# Side-chain choices in an antibody Fv against a winged helix-turn-helix protein

The target is a winged helix-turn-helix DNA-binding protein from Halobacteria, or possibly one domain of it.

Target sequence: MSIRNQQSMGFDRKEIDDKILDVLTEGRNVPSNIADELDVTRQYVQQRLQLLEAADYVQNIGRGVYELIEDPREEETHNEE

Starting Fv, numbered sequentially along each of its heavy and light chains: VH: QVQLQESGPGLVKPSETLSLTCTVSGFPVSSYGNHWVRQAPGKGLEWLGVIYEGDFTFYNTPFTSRLTISVDTSKNQFSLKLSSVTAADTAVYYCARDDHIAFDHWGQGTLVTVSS VL: EIVLTQSPDFQSVTPKEKVTITCRASQSVGKHLHWYQQKPDQSPKLLIKHASTLESGIPSRFSGSGSGTDFTLTINSLEAEDAATYYCQQTMYNNETFGQGTKLEIK

Predicted starting complex, target first:
Amino acid sequence: MSIRNQQSMGFDRKEIDDKILDVLTEGRNVPSNIADELDVTRQYVQQRLQLLEAADYVQNIGRGVYELIEDPREEETHNEE
Amino acid sequence: QVQLQESGPGLVKPSETLSLTCTVSGFPVSSYGNHWVRQAPGKGLEWLGVIYEGDFTFYNTPFTSRLTISVDTSKNQFSLKLSSVTAADTAVYYCARDDHIAFDHWGQGTLVTVSS
Amino acid sequence: EIVLTQSPDFQSVTPKEKVTITCRASQSVGKHLHWYQQKPDQSPKLLIKHASTLESGIPSRFSGSGSGTDFTLTINSLEAEDAATYYCQQTMYNNETFGQGTKLEIK
């Protein structure tokens, strides 16, 4: 993801984003369930998902269901090797 | 310390726009959800809306046509504009910060009276 | 819209008594229910978040319980400074709402 990170300069990944990515690594999910699992508001999860989607890490595949496209943490590891 | 303080005119004429600013300190305005809540005299709390980083907003449904919340990160401030006010908009207006769970810090409130 | 209905609206209480305030949600809000105290002429103050987690600096005589639709705020051994209006709030849904308030007065 280093190349995509250069294209997405200005995206400030927060610790909550890593937790959202962890949930989506386990499968498709919806903002309300992610918020309940992570003990934060739905408003906050939706705001973070919008930013993650703009950076092409996740996508809304319809009806508010989100799916992981690319985990930025895995791409960074591969590129450093 | 974390502080929030409301400012703006205390008297607004009917049909005009109510405009308030919340100045925050002790945290970057971009790092939290920033809410407006109001309380009519003798009444309960009414949530108006929130703004997050990236101009991400949610408004309480009855206010969607009249309410704008905005942020100025360079001044560490966020603002409320409520258009076409009536006497029903007379209230104490609070700004509040959410810690992504609940509203952990509130301003002291400012009374806005809508009257001719 | 999620309606939060508190009971009672008003209660006059003797110091050192146990006080119970309820909040009922029109739909499940999970544990995304919070309690605030508002003393006369003051801003609200967070007491309890996530139904039962006591906010730092709040006296241990305050406690909360419940999940889903039925929630309770308990004040064990009421003190004079607890005279206030208490509000529940849900944050499960984007359109956040507060209960109508419960006013406690000292007898």
């Amino acid at each position: 993801m280093s190349i995509r990170n250069q294209q997405s300069m200005g995206f400030d990944r927060k610790e909550i984003d890593d937790k959202i990515l962890d949930v989506l690594t386990e499968g498709r999910n919806v903002p309300s369930n992610i918020a309940d699992e992570l003990d934060v508001t739905r408003q906050y999860v939706q705001q973070r998902l919008q930013l993650l989607e703009a950076a092409d890490y996740v996508q809304n595949i319809g009806r508010g269901v989100y799916e992981l496209i690319e985990d930025p943490r895995e791409e960074e590891t591969h590129n450093e090797e | 310390q974390v502080q929030l303080q409301e400012s703006g005119p205390g008297l607004v004429k009917p049909s005009e726009t109510l405009s308030l600013t919340c100045t925050v300190s002790g945290f970057p305005v971009s790092s939290y959800g920033n809410h407006w809540v109001r309380q009519a005299p003798g009444k309960g709390l009414e949530w108006l809306g929130v703004i997050y980083e990236g101009d991400f907003t949610f408004y309480n449904t009855p206010f969607t046509s009249r309410l704008t919340i905005s942020v100025d990160t360079s001044k560490n401030q966020f603002s409320l504009k409520l258009s076409s006010v009536t006497a029903a908009d007379t209230a104490v207006y609070y700004c509040a910060r959410d810690d992504h769970i609940a509203f952990d810090h509130w301003g002291q409130g400012t009374l806005v009276t809508v009257s001719s | 819209e999620i309606v939060l209905t508190q009971s009672p609206d008003f209660q006059s209480v003797t110091p050192k008594e146990k006080v119970t305030i309820t909040c009922r949600a029109s739909q499940s809000v999970g544990k995304h229910l919070h309690w605030y105290q508002q003393k006369p002429d003051q801003s609200p103050k967070l007491l309890i978040k996530h139904a039962s987690t006591l906010e730092s600096g709040i006296p241990s005589r305050f406690s909360g319980s419940g999940s889903g639709t039925d929630f309770t705020l308990t004040i064990n051994s009421l003190e004079a400074e607890d005279a206030a209006t208490y509000y529940c709030q849900q944050t499960m849904y984007n359109n956040e709402t507060f209960g109508q308030g419960t006013k406690l007065e000292i007898k």

All structures and binding changes described here are computational predictions, not experimental observations.

## 1. Heavy Tyr52→Phe

Heavy Tyr52→Phe, in CDR-H2, makes the modelled interaction stronger. Both rings lie against target Gln43, Tyr44 and Gln47, so the contacts alone do not explain the gain. One possibility is that the tyrosine hydroxyl gives up water without finding a good hydrogen-bond partner. This variant becomes the parent sequence, on which further mutations are made.

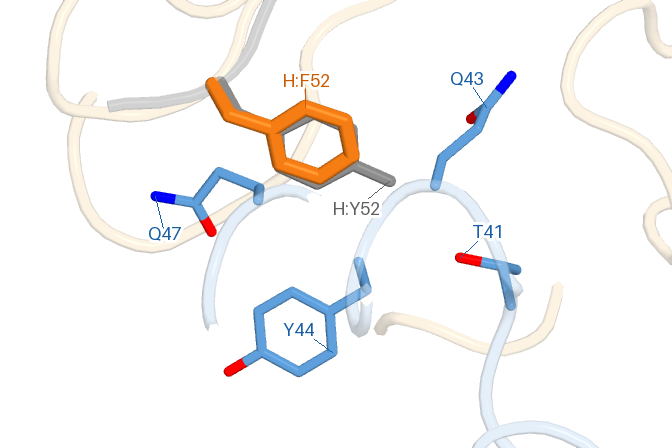
Heavy Tyr52→Phe, with the old side chain in gray, the new one in orange, and target Thr41, Gln43, Tyr44 and Gln47 in blue. Each close-up shows one of several predicted models, with close polar atoms joined by dashes; a bond that most other predictions lack is treated as absent in the text.

## 2. Heavy His100→Tyr

With heavy His100→Tyr, in CDR-H3, predicted affinity falls sharply. The histidine rests against target Tyr44 and makes a backbone-to-backbone hydrogen bond with target Thr41. With tyrosine, the model cannot place the Fv reliably. The larger ring may not fit where the two backbones must approach closely. His100 stays.

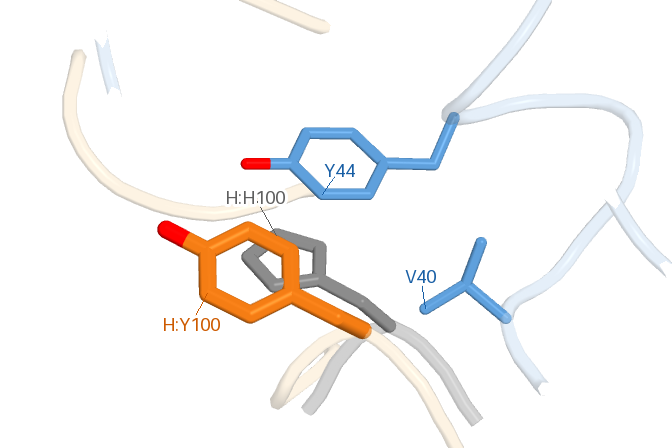
Heavy His100→Tyr beside target Val40 and Tyr44.

## 3. Heavy Phe56→Ile / light Asn94→Phe

Combining heavy Phe56→Ile in CDR-H2 with light Asn94→Phe in CDR-L3 leaves predicted affinity about level. Ile56 keeps contact with target Gln47 and Gln50 and adds Leu51. Phe94 retains the backbone hydrogen bond to target Gln43, but its packing moves from that residue to Arg42 and Gln46.

Elsewhere, heavy Trp47 now meets target Gln43, while light Glu96 loses its hydrogen bond to it. Target Arg42 loses its hydrogen bond with the light Met92 backbone and its contact with light Tyr93. Gains and losses may cancel, and neither mutation is kept.

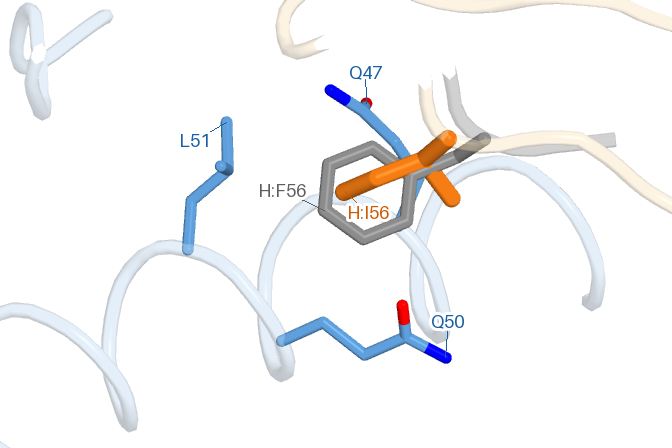
Heavy Phe56→Ile with target Gln47, Gln50 and Leu51.

## 4. Light Glu96→Leu

Light Glu96→Leu, in CDR-L3, comes out ahead in the prediction. Leucine gives up the hydrogen bond to target Gln43 but still sits against it. Light Asn94 gains a hydrogen bond to that glutamine's backbone, and light Tyr93 eases away from target Arg42. Burying a carboxylate is costly, probably more so here than its hydrogen bond repays. Leu96 joins the parent sequence.

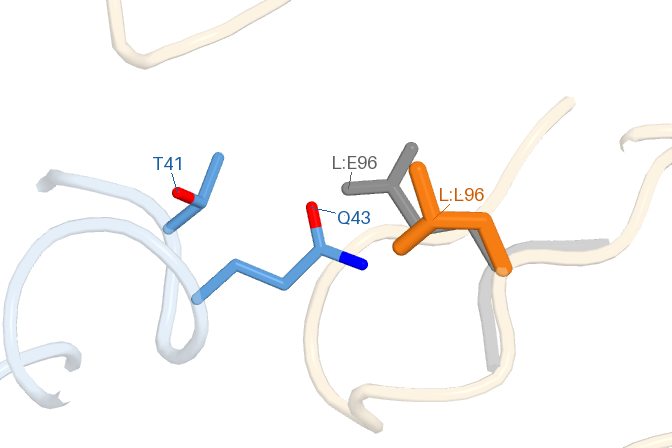
Light Glu96→Leu near target Thr41 and Gln43.

## 5. Heavy Phe52→Tyr

The reversal heavy Phe52→Tyr weakens the modelled interaction. Contacts with target Gln43, Tyr44 and Gln47 are again unchanged. The preference for a ring without the hydroxyl therefore holds with either glutamate or leucine at light position 96, and Phe52 remains.

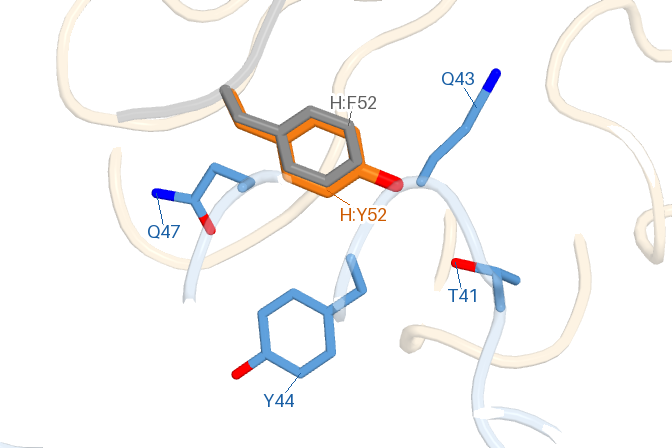
Heavy Phe52→Tyr among target Thr41, Gln43, Tyr44 and Gln47.

## 6. Heavy Ile101→Asp

The CDR-H3 variant heavy Ile101→Asp is far less likely to bind, by the model. Isoleucine only grazes target Asp39 and Thr41, yet its replacement leaves no dependable predicted complex. Repulsion from target Asp39 is conceivable, as is the loss of hydrophobic support for the loop. The parent sequence is unchanged.

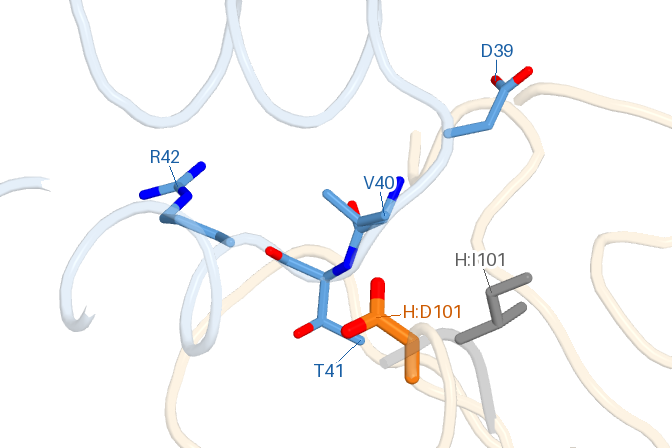
Heavy Ile101→Asp overlaid on the parent's pose, with target Asp39, Val40, Thr41 and Arg42.

## 7. Heavy Glu53→Asp

Heavy Glu53→Asp, in CDR-H2, makes little difference to predicted affinity. The shorter side chain loses the salt bridge to target Arg48, while the backbone hydrogen bond to target Gln47 survives. Light Met92 also gains contact with target Asp36. Either the salt bridge contributes little or the new contact may offset its loss. Glu53 is retained.

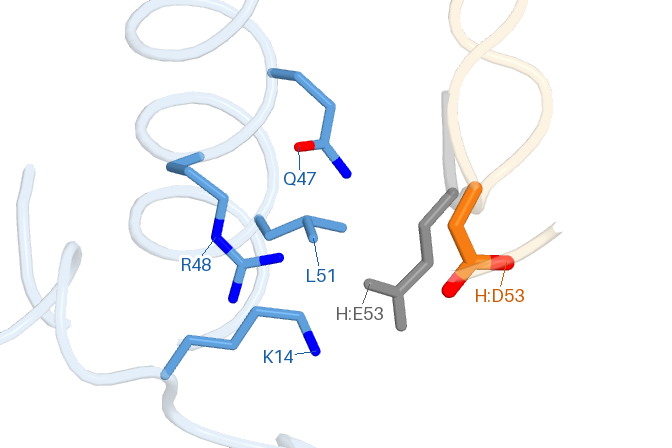
Heavy Glu53→Asp with target Lys14, Gln47, Arg48 and Leu51.

## 8. Heavy Phe56→Tyr

Heavy Phe56→Tyr roughly ties with the parent sequence in the prediction. Either ring lies along target Gln46, Gln47 and Gln50. Light His32 picks up contact with target Asp39, and light Asn94 loses its hydrogen bond to the target Gln43 backbone. A hydroxyl appears easier to accommodate here than at heavy position 52, but the mutation is not adopted.

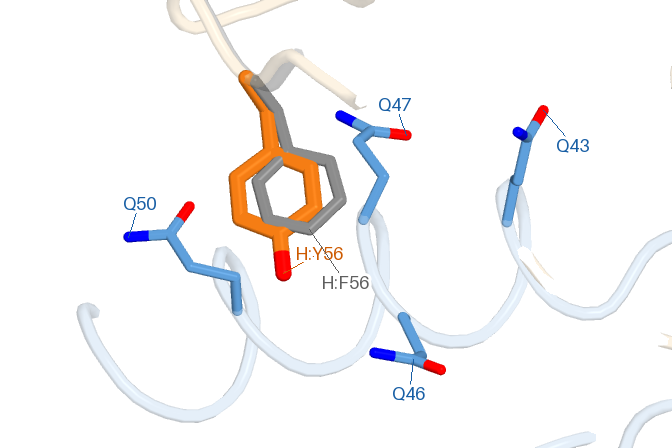
Heavy Phe56→Tyr alongside target Gln43, Gln46, Gln47 and Gln50.

## 9. Light Thr91→Ala

Predicted affinity falls with light Thr91→Ala, in CDR-L3. Threonine fits against target Thr41, whereas alanine only brushes Thr41 and Arg42. Removing the hydroxyl and methyl branches probably leaves a gap in the interface. Thr91 stays.

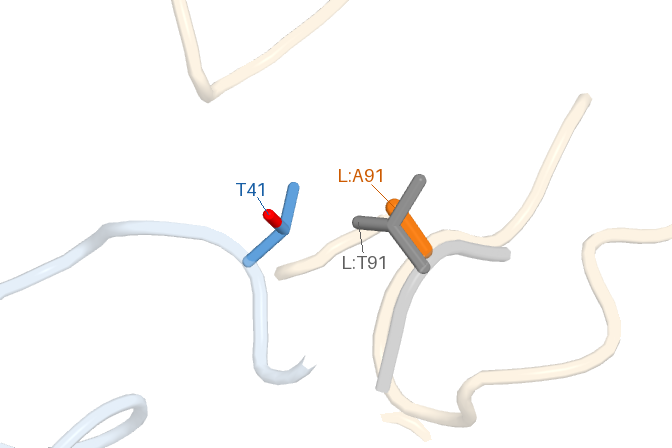
Light Thr91→Ala opposite target Thr41.

## 10. Heavy Phe52→Ser

After heavy Phe52→Ser, the modelled interaction gets much weaker. The ring spans target Gln43, Tyr44 and Gln47, but serine scarcely reaches Gln47. Heavy Glu53 also loses its backbone hydrogen bond to target Gln47, and heavy Phe58 loses contact with target Gln43 and Gln46.

New contacts from light His32 to target Asp36 and Asp39, and from light Tyr93 to target Arg42, do not compensate. Phe52 seems to seat the surrounding loop on the target helix, and it is kept.

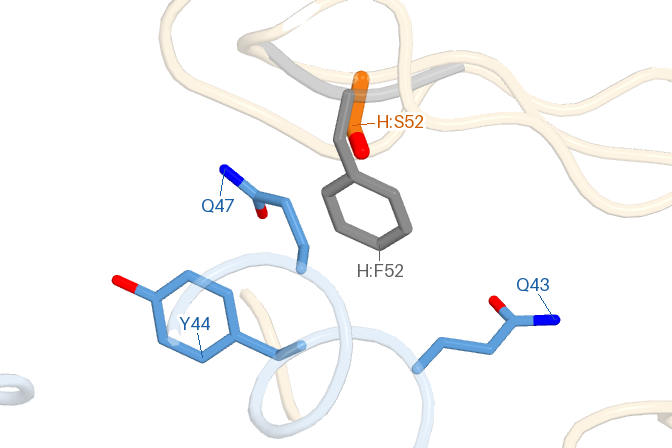
Heavy Phe52→Ser with target Gln43, Tyr44 and Gln47.

## 11. Light Tyr93→Phe

Predicted affinity holds about steady with light Tyr93→Phe, in CDR-L3. Both rings make only glancing contact with target Arg42, so the hydroxyl apparently matters little here. The parent sequence keeps Tyr93.

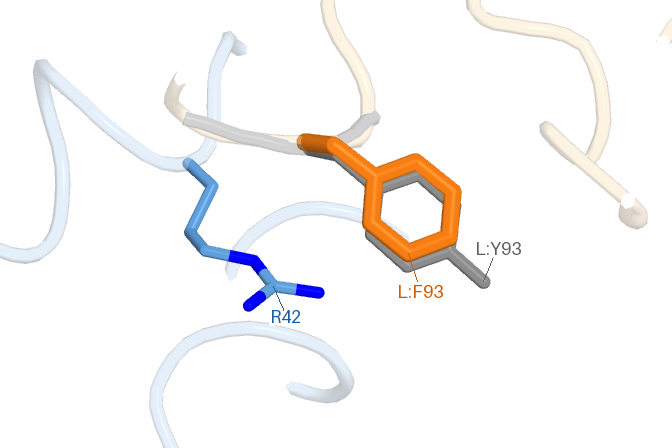
Light Tyr93→Phe next to target Arg42.

## 12. Heavy Phe56→Val / light Met92→Asp

Predicted affinity rises with heavy Phe56→Val / light Met92→Asp. Valine stays against target Gln47 and Gln50 but releases Gln46. In CDR-L3, Asp92 preserves the backbone hydrogen bond to target Arg42 and adds a salt bridge with it, despite lying near the like-charged target Asp36. Heavy His100 gains contact with target Val40, while light Asn94 loses its contact with target Arg42 and its hydrogen bond to the target Gln43 backbone.

The salt bridge is a plausible source of the gain, but neither mutation is tested alone, so credit cannot be assigned. Both enter the parent sequence.

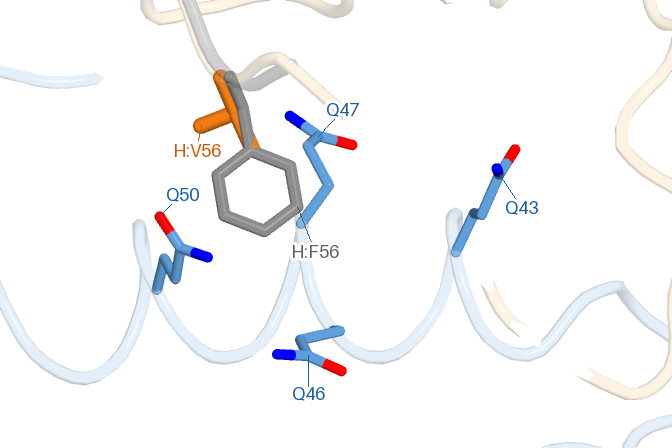
Heavy Phe56→Val with target Gln43, Gln46, Gln47 and Gln50.

## 13. Light Lys31→Arg

The CDR-L1 variant light Lys31→Arg is about as likely to bind as the parent sequence, by the model. Lysine forms a salt bridge with target Asp39, whereas arginine finds no lasting partner on the target. Heavy His100 also slips off target Val40. Neither contact appears essential, though Lys31 is retained.

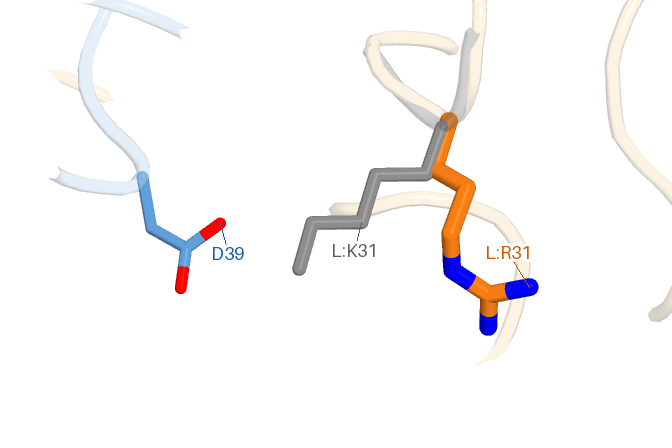
Light Lys31→Arg near target Asp39.

## 14. Heavy Ile101→Asn

Heavy Ile101→Asn comes out far behind in the prediction. The isoleucine's faint contacts with target Asp39 and Thr41 do not explain so large a loss, and the variant's placement is uncertain. Since asparagine is neutral, charge repulsion cannot account for both substitutions at this position. More likely, a hydrophobic side chain is needed to hold CDR-H3 in shape. Ile101 stays.

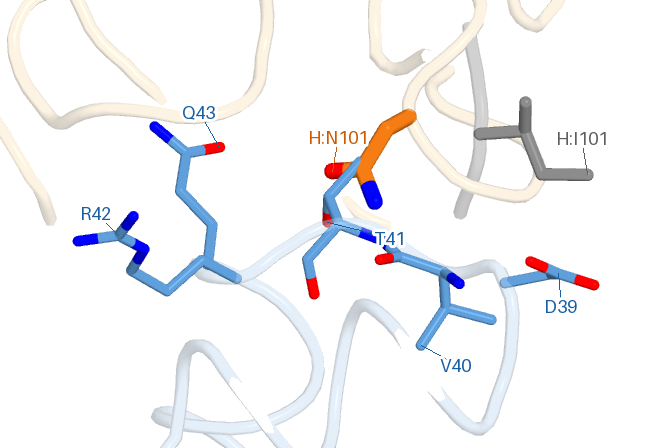
Heavy Ile101→Asn overlaid on the parent's pose, with target Asp39, Val40, Thr41, Arg42 and Gln43.

## 15. Heavy Phe58→His

Heavy Phe58→His, in CDR-H2, gives a weaker modelled interaction. Phenylalanine covers target Gln43 and Gln46, while histidine keeps only Gln43. The smaller, more polar ring presumably offers these glutamines a poorer packing surface. The mutation is set aside.

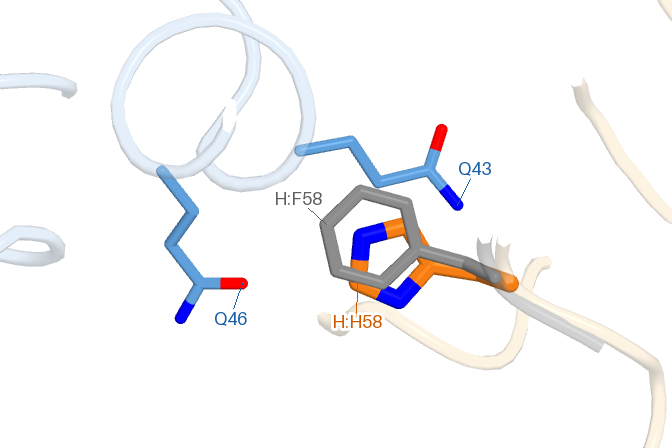
Heavy Phe58→His beside target Gln43 and Gln46.

## 16. Heavy Gly54→Leu

With heavy Gly54→Leu, in CDR-H2, the Fv is less likely to bind, by the model. Glycine hardly meets target Leu51, and leucine reaches both Leu51 and Phe11. However, heavy Glu53 loses its backbone hydrogen bond to target Gln47. Glycine may permit a turn that leucine distorts, at a cost greater than the added hydrophobic contact returns. Gly54 remains.

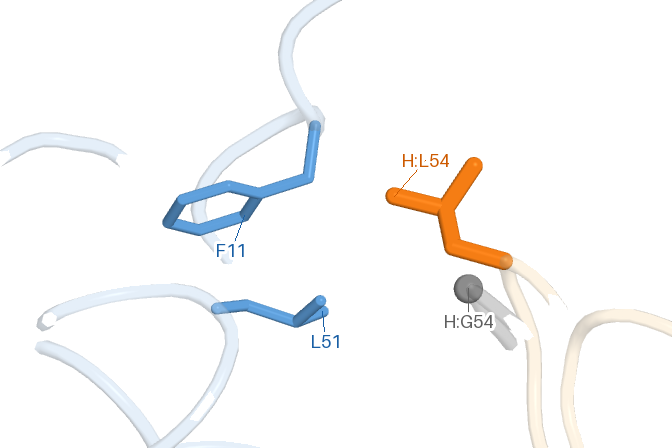
Heavy Gly54→Leu with target Phe11 and Leu51.

## The final design and the target's preferences

Variant 12 is the best overall and comes out far ahead of the starting Fv in the prediction, with a confidently modelled interface. It carries heavy Tyr52→Phe / Phe56→Val and light Met92→Asp / Glu96→Leu.

Final sequence: VH: QVQLQESGPGLVKPSETLSLTCTVSGFPVSSYGNHWVRQAPGKGLEWLGVIFEGDVTFYNTPFTSRLTISVDTSKNQFSLKLSSVTAADTAVYYCARDDHIAFDHWGQGTLVTVSS VL: EIVLTQSPDFQSVTPKEKVTITCRASQSVGKHLHWYQQKPDQSPKLLIKHASTLESGIPSRFSGSGSGTDFTLTINSLEAEDAATYYCQQTDYNNLTFGQGTKLEIK

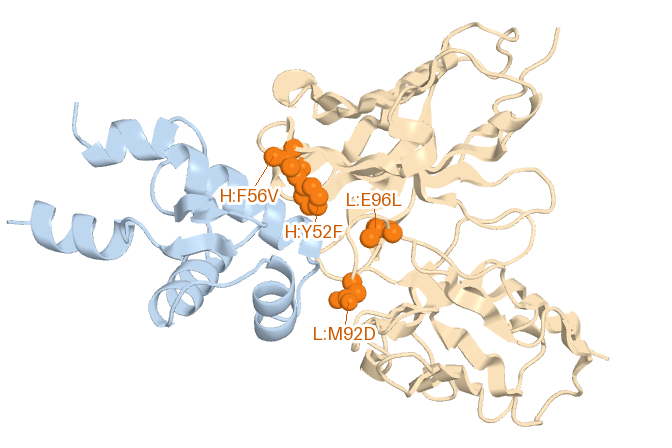
The final complex, with the target in pale blue, the Fv in pale orange, and side chains that differ from the start as orange spheres.

Against the glutamine-rich target helix, the predictions favor largely nonpolar side chains: phenylalanine at heavy positions 52 and 58, and leucine at light position 96, all meeting target Gln43. Heavy position 56 appears more permissive, accepting either phenylalanine or tyrosine and, in paired mutations, isoleucine or valine. Glycine is preferred to leucine at heavy position 54, perhaps to keep the neighboring backbone bonded to target Gln47.

Along the target loop from Asp39 to Thr41, the model favors heavy His100 with its backbone hydrogen bond, hydrophobic heavy Ile101, and light Thr91 against target Thr41. Light Asp92, favored together with heavy Val56, pairs with target Arg42, and light Asn94 hydrogen-bonds to target Gln43 and Gln46. The salt bridges from heavy Glu53 to target Arg48 and from light Lys31 to target Asp39 seem less important.

The largest predicted losses come from serine at heavy position 52, tyrosine at heavy 100, and aspartate or asparagine at heavy 101. The predictions also advise against a ring hydroxyl at heavy 52, added bulk at heavy 54, and smaller side chains at heavy 58 or light 91.